Researcher: The target is a CinA C-terminal domain-containing protein from Bacteroidota.

Target sequence: MISIETVEQFHKALKKERTLTIVCAESITAGLLASTIASVSGASAILKGSIVTYDENVKVKILGVRRKILKKYTAESQQTTTAMCYGIKRLYPNADIHVAVTGMASAIDPSTDYKATASVGQIYVAIFYKKLHPFKHSFLPEDIIDKNNSRNEIRDKTVEYIFEQIEKLIA

Starting minibinder sequence: SDDDEDEPLYGPLSPESKARLDALMARLFELAARLQAAYAQGKEPSDPEADALNDEMTATFERYLAVR

Predicted starting complex, target first:
Amino acid sequence: MISIETVEQFHKALKKERTLTIVCAESITAGLLASTIASVSGASAILKGSIVTYDENVKVKILGVRRKILKKYTAESQQTTTAMCYGIKRLYPNADIHVAVTGMASAIDPSTDYKATASVGQIYVAIFYKKLHPFKHSFLPEDIIDKNNSRNEIRDKTVEYIFEQIEKLIA
Amino acid sequence: SDDDEDEPLYGPLSPESKARLDALMARLFELAARLQAAYAQGKEPSDPEADALNDEMTATFERYLAVR
Repeated sequence: MISIETVEQFHKALKKERTLTIVCAESITAGLLASTIASVSGASAILKGSIVTYDENVKVKILGVRRKILKKYTAESQQTTTAMCYGIKRLYPNADIHVAVTGMASAIDPSTDYKATASVGQIYVAIFYKKLHPFKHSFLPEDIIDKNNSRNEIRDKTVEYIFEQIEKLIA
Repeated sequence: SDDDEDEPLYGPLSPESKARLDALMARLFELAARLQAAYAQGKEPSDPEADALNDEMTATFERYLAVR
């Protein structure tokens, strides 16, 4: 679970010179990105909204992701995530930061010793802040503390990763 | 019923516009792959090579969204 101190630091970074606003298009995080941002008092100055587009048809109908992209690259891809990012930017152009995220968590058998190099989760992030920034990140077995809770840990770490990339971009 | 005509935000597109969308998206994803490779080598978004790739990606995607 992300510490409140980590979220407070993210808020502080977005308010350093002026208050920067953010909108989100979420698949794998399914609202956790927005919920985490909202967990600190005064969040309405920063978080303008989030749209959860978990199903492919929701990505098409709400965000305008082309079906050809989903068919060719799948929903969990940099290509789909980038299209989602521009979809949310089209709907809410006046936010400072537009973020999209997709990914997958591998099914983890708690009784299995995974190789140190085996991916247990793969995420794709697209952040529009002045320019379009694509990010791809893999999680390793060492990133998981409780293999019985690995999916939630990966979702939390995805939010942390996004915070880190945003903080770098706005610095 | 495949990959045409029920795109709610783009409407019906000519074969030429569909081909242009395909070309722009292919270009965008080539640029994204190059940028991700630069990040894997330790470059930051502020690196001049990464910054130039980000400029071209942004311009390409804006052209993609403008196709009618």

Modeller: All structures and outcomes here are computed predictions, with no experimental check.

Researcher: With the starting binder as the template, does Pro8Asp + Glu62Arg make it better or worse?

Modeller: Neither; predicted binding is comparable, so the template stays. In the binder's opening loop, Pro8 grazes target Val60 and Lys61, while Asp8 finds no steady partner. In helix 2, position 62 swaps faint contacts with target Tyr86 and Phe128 for one with Lys130.

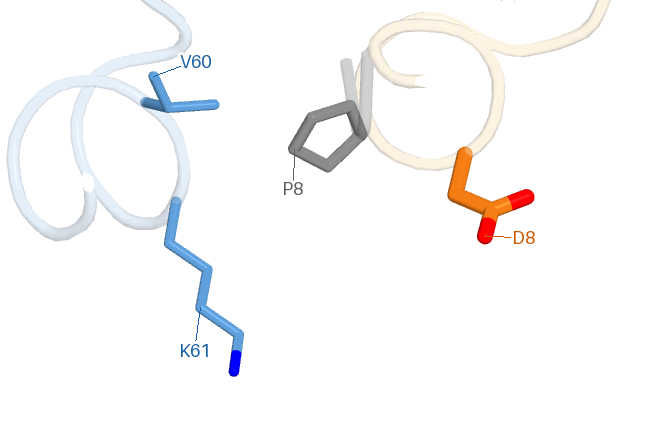
Pro8Asp, with the old side chain gray, the new one orange, and target Val60 and Lys61 blue. Dashes in these pictures mark polar contacts in a single prediction; the text follows the consensus of the predictions, so the two can differ.

Researcher: Does Phe29Leu + Phe61Ile impair binding?

Modeller: Yes, severely in the prediction. In the template, helix 1's Phe29 rests against target Gln79, and helix 2's Phe61 covers target Thr82, Ala83 and Tyr86. Smaller side chains may leave this surface underfilled, but the variant cannot be placed reliably.

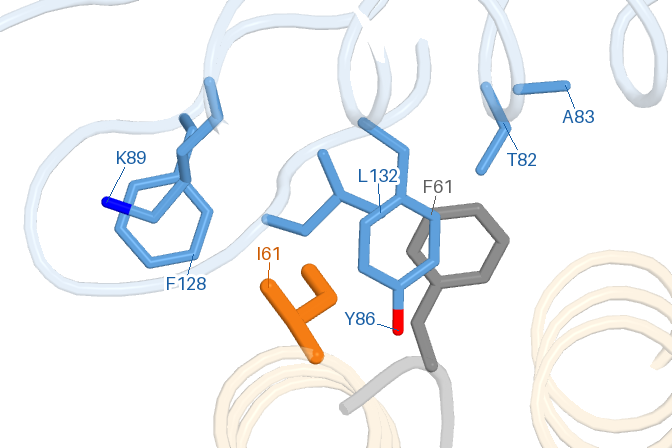
Phe61Ile with target Thr82, Ala83 and Tyr86.

Researcher: Would Gln36Ser + Asn54Tyr outcompete the template?

Modeller: No, it is predicted to lose badly. Binder Gln36 hydrogen-bonds to target Gln78, and binder Asn54 to target His133 and the Leu132 backbone. Serine may be too short and tyrosine too bulky to do likewise, though there is no dependable pose to inspect.

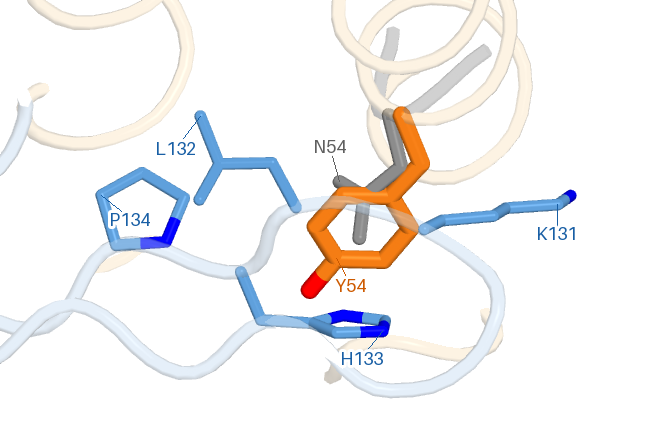
Asn54Tyr with target Lys131, Leu132 and His133.

Researcher: Does Glu7Asp + Leu28Phe bind more tightly or more loosely?

Modeller: Much more tightly, as modelled, and it becomes the template. In helix 1, Leu28 only skims the target, whereas Phe28 lies against its Gln78, Gln79 and Thr82, plausibly filling a gap. The binder's loop residue Asp7 keeps a hydrogen bond to target Arg67's backbone and adds a salt bridge to its side chain. Either substitution could supply the gain.

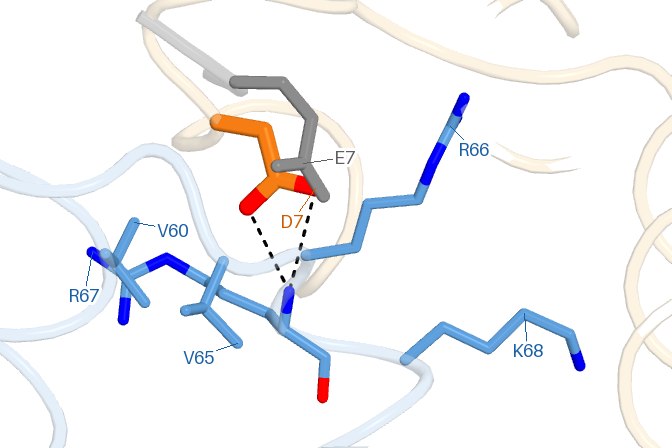
Glu7Asp with target Arg66 and Arg67.

Researcher: Does Asn54Ile + Thr58Asp make a better or worse binder?

Modeller: A far worse one, by prediction. In helix 2, Ile54 still meets target Lys131 but cannot keep asparagine's hydrogen bond to the Leu132 backbone. Binder Asp58 hydrogen-bonds to target Tyr86, which threonine only brushes, but puts a possibly costly charge against Leu132.

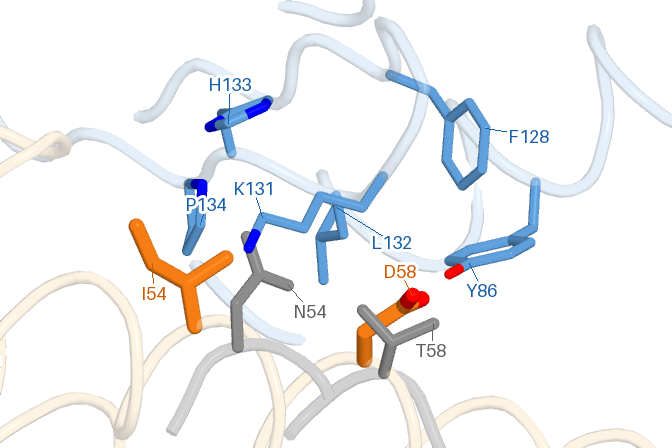
Asn54Ile + Thr58Asp with target Tyr86, Lys131 and Leu132.

Researcher: Does Leu9Val + Asp55Glu impair binding?

Modeller: No, predicted binding is intact, and the template is unchanged. The binder's shorter Val9 keeps target Gly64 but loses Arg90. Glu55 in helix 2 preserves aspartate's salt bridge to target Lys131.

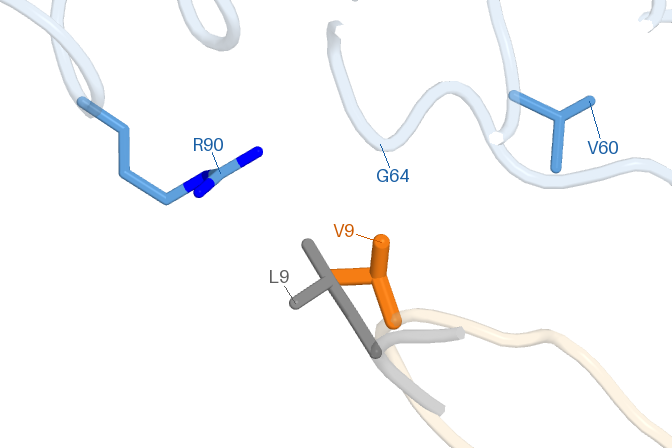
Leu9Val with target Gly64 and Arg90.

Researcher: Would Lys18Tyr + Thr58Phe outcompete the template?

Modeller: No, it is expected to fall far behind. Both binder positions go from glancing contact to packing, Tyr18 against target Lys68 and Phe58 against target Tyr86 and Phe128. However, binder Phe28 and Glu62 lose packing, so the added rings may disturb the surrounding fit.

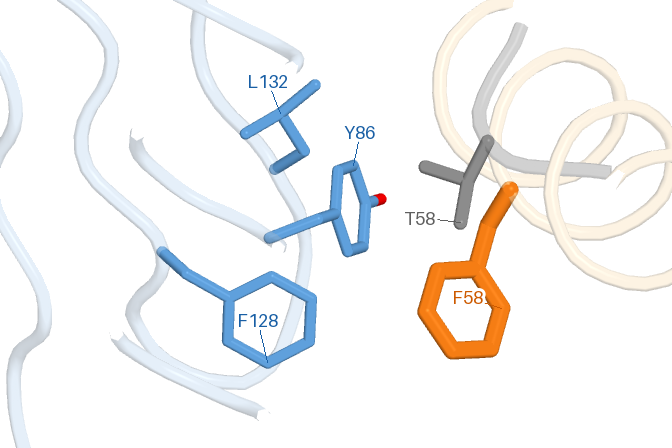
Thr58Phe with target Tyr86, Phe128 and Leu132.

Researcher: Does Asp51Thr + Met57Asp bind more tightly or more loosely?

Modeller: More loosely, in the prediction. In helix 2, Thr51 gives up the salt bridge to target Lys131. Binder Met57 covers target Leu132 and Pro134, a nonpolar patch that the short, charged aspartate hardly reaches.

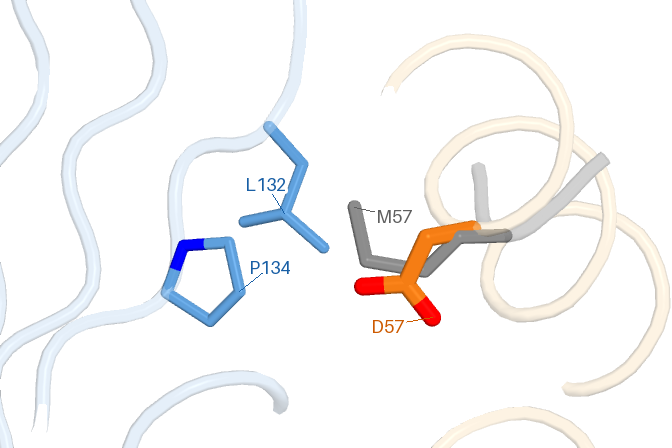
Met57Asp with target Leu132 and Pro134.

Researcher: Is the binder better or worse with Phe28Asn + Asp55Glu?

Modeller: Much worse, as computed. Binder position 28 leaves target Gln78, Gln79 and Thr82 to hydrogen-bond with Tyr86. The pose moves, and binder Asp7 loses packing against target Arg66 and Arg67. Glu55 keeps its salt bridge and is tolerated in an earlier trial, so losing the ring is the likelier cause.

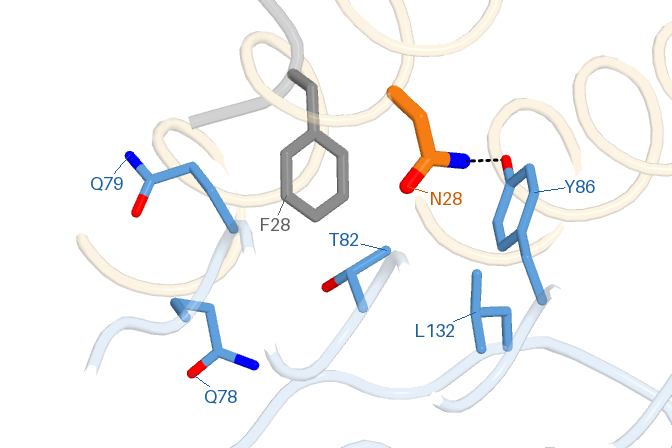
Phe28Asn with target Gln78, Gln79, Thr82 and Tyr86.

Researcher: Does Tyr39Gln + Phe61Ala impair binding?

Modeller: Yes, the predicted loss is large. Binder position 39 trades target His133 and Phe135 for a hydrogen bond to the Pro134 backbone. Binder Ala61 retains target Tyr86 but loses Thr82 and Ala83. The binder settles differently, perhaps for lack of aromatic support.

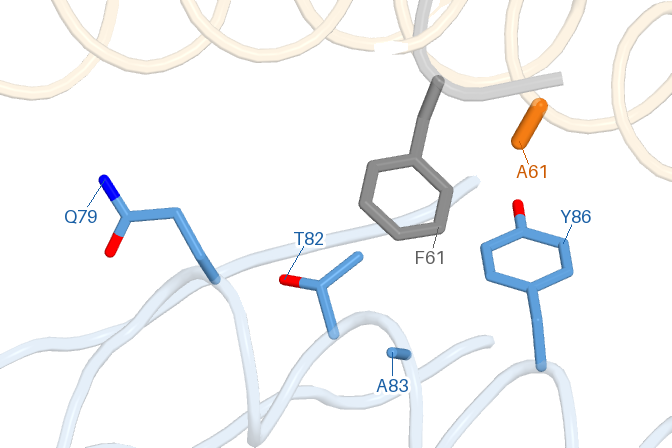
Phe61Ala with target Thr82, Ala83 and Tyr86.

Researcher: Would Met25Trp + Tyr64Gln outcompete the template?

Modeller: No, it is predicted to lose by a wide margin. Binder Met25 fits against target Ile69, Tyr73 and Gln79; tryptophan keeps Ile69 but otherwise meets Thr82, Ala83 and Tyr86 as the binder shifts. Binder Tyr64 packs and hydrogen-bonds with target Arg66, while Gln64 sits at target Tyr86. Added bulk or the lost anchor could explain the displacement.

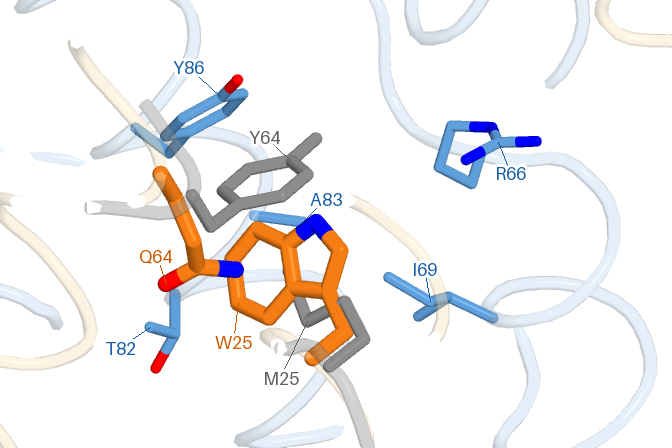
Met25Trp + Tyr64Gln with target Arg66, Ile69 and Tyr86, the old binder overlaid on the new pose.

Researcher: Does Gln36Trp + Asp51Trp bind more tightly or more loosely?

Modeller: Neither; modelled binding is similar, and the template stays. Binder Trp36 replaces a hydrogen bond to target Gln78 with packing against Gln78, Tyr124 and Lys136. Binder Trp51 leans on target Lys131 in place of a salt bridge. That bridge looks replaceable, which points to Met57Asp in the earlier loss.

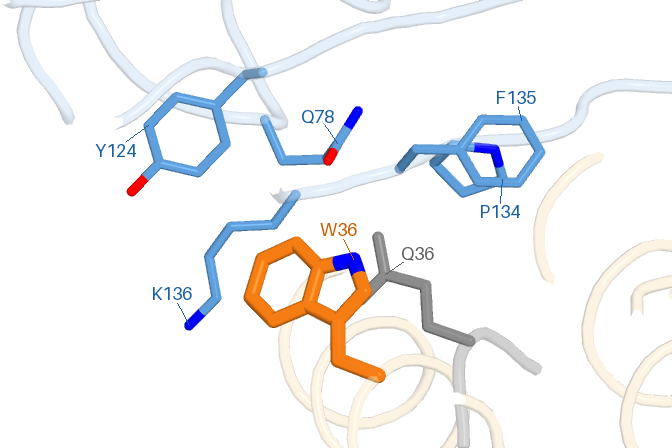
Gln36Trp with target Gln78, Tyr124 and Lys136.

Researcher: Does Lys18Gln + Phe61Trp make a better or worse binder?

Modeller: Neither, by prediction, so it is not carried forward. Binder Trp61 keeps phenylalanine's contacts and adds target Ile69 and Gln79, while binder Gln18 sits more firmly against target Lys68. Lost polar contacts at binder Asp22 and Glu62 may offset this.

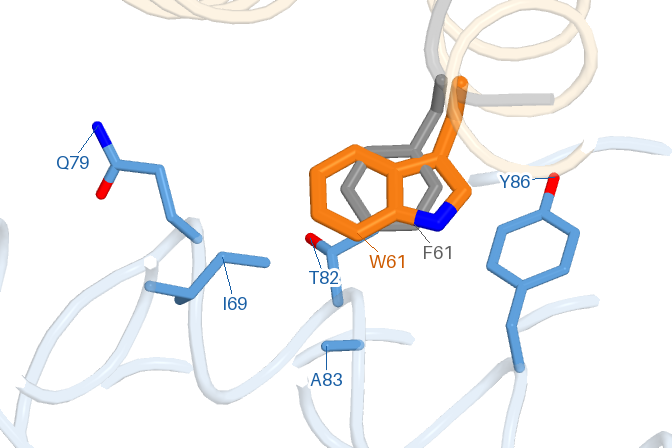
Phe61Trp with target Ile69, Gln79, Thr82, Ala83 and Tyr86.

Researcher: Does Leu21Phe + Met25Phe impair binding?

Modeller: Yes, predicted binding drops sharply. Both helix 1 positions keep their target partners: Arg66 and Lys68 for 21, and Ile69, Tyr73 and Gln79 for 25. Those contacts do not explain the drop, though losses at binder Phe28, Glu62 and Tyr64 suggest the rigid rings unsettle the fit.

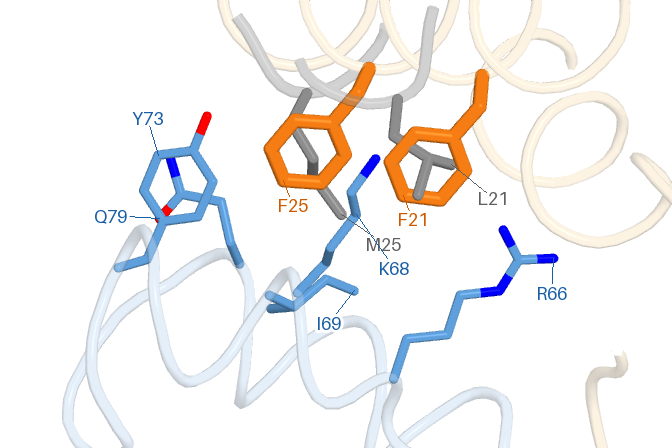
Leu21Phe + Met25Phe with target Arg66, Lys68, Ile69 and Tyr73.

Researcher: Would Phe29Asn + Ala52Gly outcompete the template?

Modeller: Yes, it is predicted to, and it becomes the template. Where binder Phe29 simply rests on target Gln79, asparagine hydrogen-bonds to both Gln79 and Tyr73. Binder position 52 has no steady contact before or after, so the amide is the likelier contributor, though the trial does not isolate it.

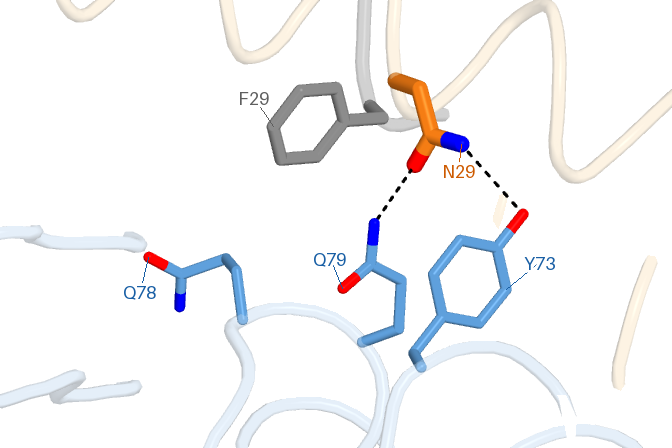
Phe29Asn with target Tyr73 and Gln79.

Researcher: Does Thr58Leu + Leu65Phe bind more tightly or more loosely?

Modeller: Far more loosely, as modelled. In this template, Thr58 hydrogen-bonds to target Leu132's backbone; leucine lacks the hydroxyl and only packs against Phe128 and Leu132. Binder Phe65 keeps target Tyr86 and adds Ala83. The extra nonpolar contact apparently does not compensate.

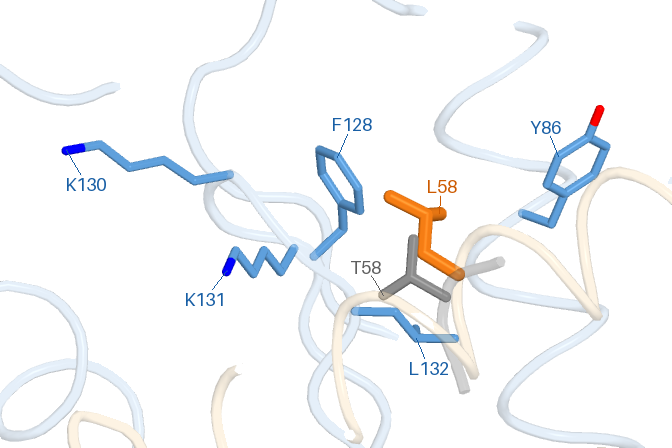
Thr58Leu with target Phe128 and Leu132.

Researcher: Is the binder better or worse with Thr58Glu + Val67Arg?

Modeller: Far worse, in the prediction. Binder position 58 loses its bond to target Leu132 and meets Ile69 instead. In the binder's tail, Val67's backbone hydrogen-bonds to target Arg66, but the new arginine has no lasting contact. Like-charge repulsion or a poor glutamate fit may contribute.

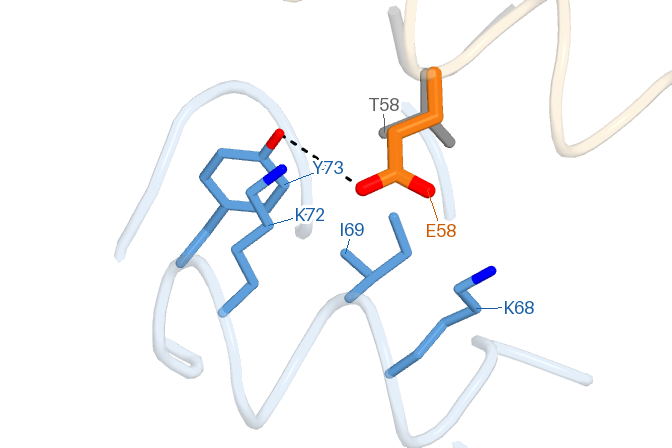
Thr58Glu with target Ile69 and Tyr73, the old binder overlaid on the new pose.

Researcher: Does Asn29Gln + Glu62Leu impair binding?

Modeller: Yes, predicted binding is weaker. The binder's longer Gln29 keeps the hydrogen bond to target Gln79 but loses the one to Tyr73. Binder Leu62 still touches target Tyr86 without glutamate's hydrogen bond. Either loss could matter.

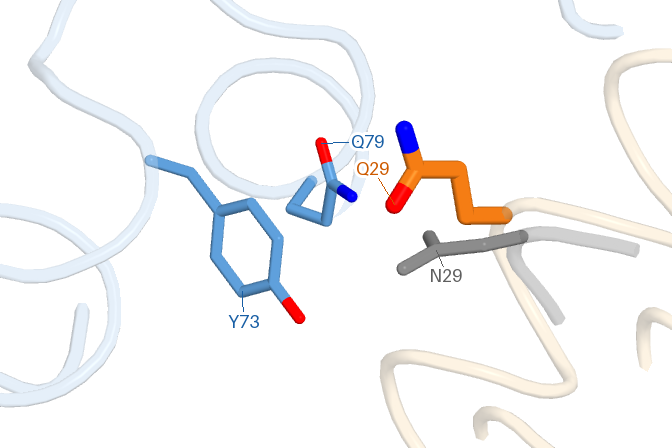
Asn29Gln with target Tyr73 and Gln79.

Researcher: Would Asp3Trp + Asp55Glu outcompete the template?

Modeller: Plausibly not; they are evenly matched in the prediction, so the template stays. In the binder's opening loop, Trp3 exchanges a salt bridge with target Lys71 for packing against Arg66 and Lys68. Binder Glu55 only grazes target Lys131, suggesting aspartate's salt bridge there is dispensable.

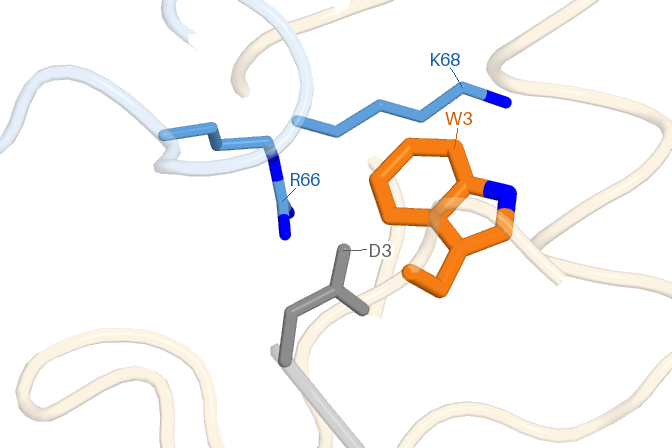
Asp3Trp with target Arg66 and Lys68, the old binder overlaid on the new pose.

Researcher: Which design is best overall?

Modeller: The one carrying Glu7Asp + Leu28Phe + Phe29Asn + Ala52Gly. It is predicted to bind far better than the start, with a confidently modelled interface.

Final sequence: SDDDEDDPLYGPLSPESKARLDALMARFNELAARLQAAYAQGKEPSDPEADGLNDEMTATFERYLAVR

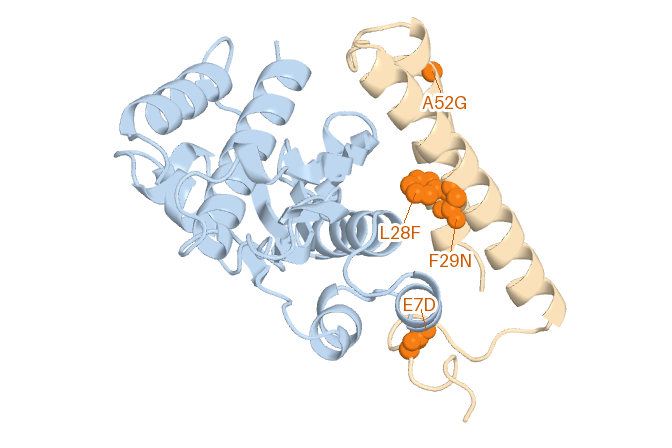
The final complex, with the target pale blue, the binder pale orange and side chains that differ from the start as orange spheres.

Researcher: What does this target want from a binder?

Modeller: The predictions favor a nonpolar core edged by well-fitted polar contacts, though paired substitutions make individual roles inferences. The core has aromatics at binder positions 28 and 61 around target Thr82, flexible Met25 against target Ile69, and Met57 on target Pro134.

Around it, they favor short polar side chains on the binder: Asn29 for target Tyr73 and Gln79, and Asn54 and Thr58 for the target strand at Leu132 and His133. Binder Asp7 suits target Arg67, while binder Tyr39 and Tyr64 cover target Phe135 and Arg66, respectively.

Binder positions 3, 8, 9, 36, 51 and 55 look more forgiving. The predictions argue against removing the rings at 28 or 61, putting one at 25, charging 57, or replacing Asn54 or Thr58 with hydrophobic residues, and against an acid at 58.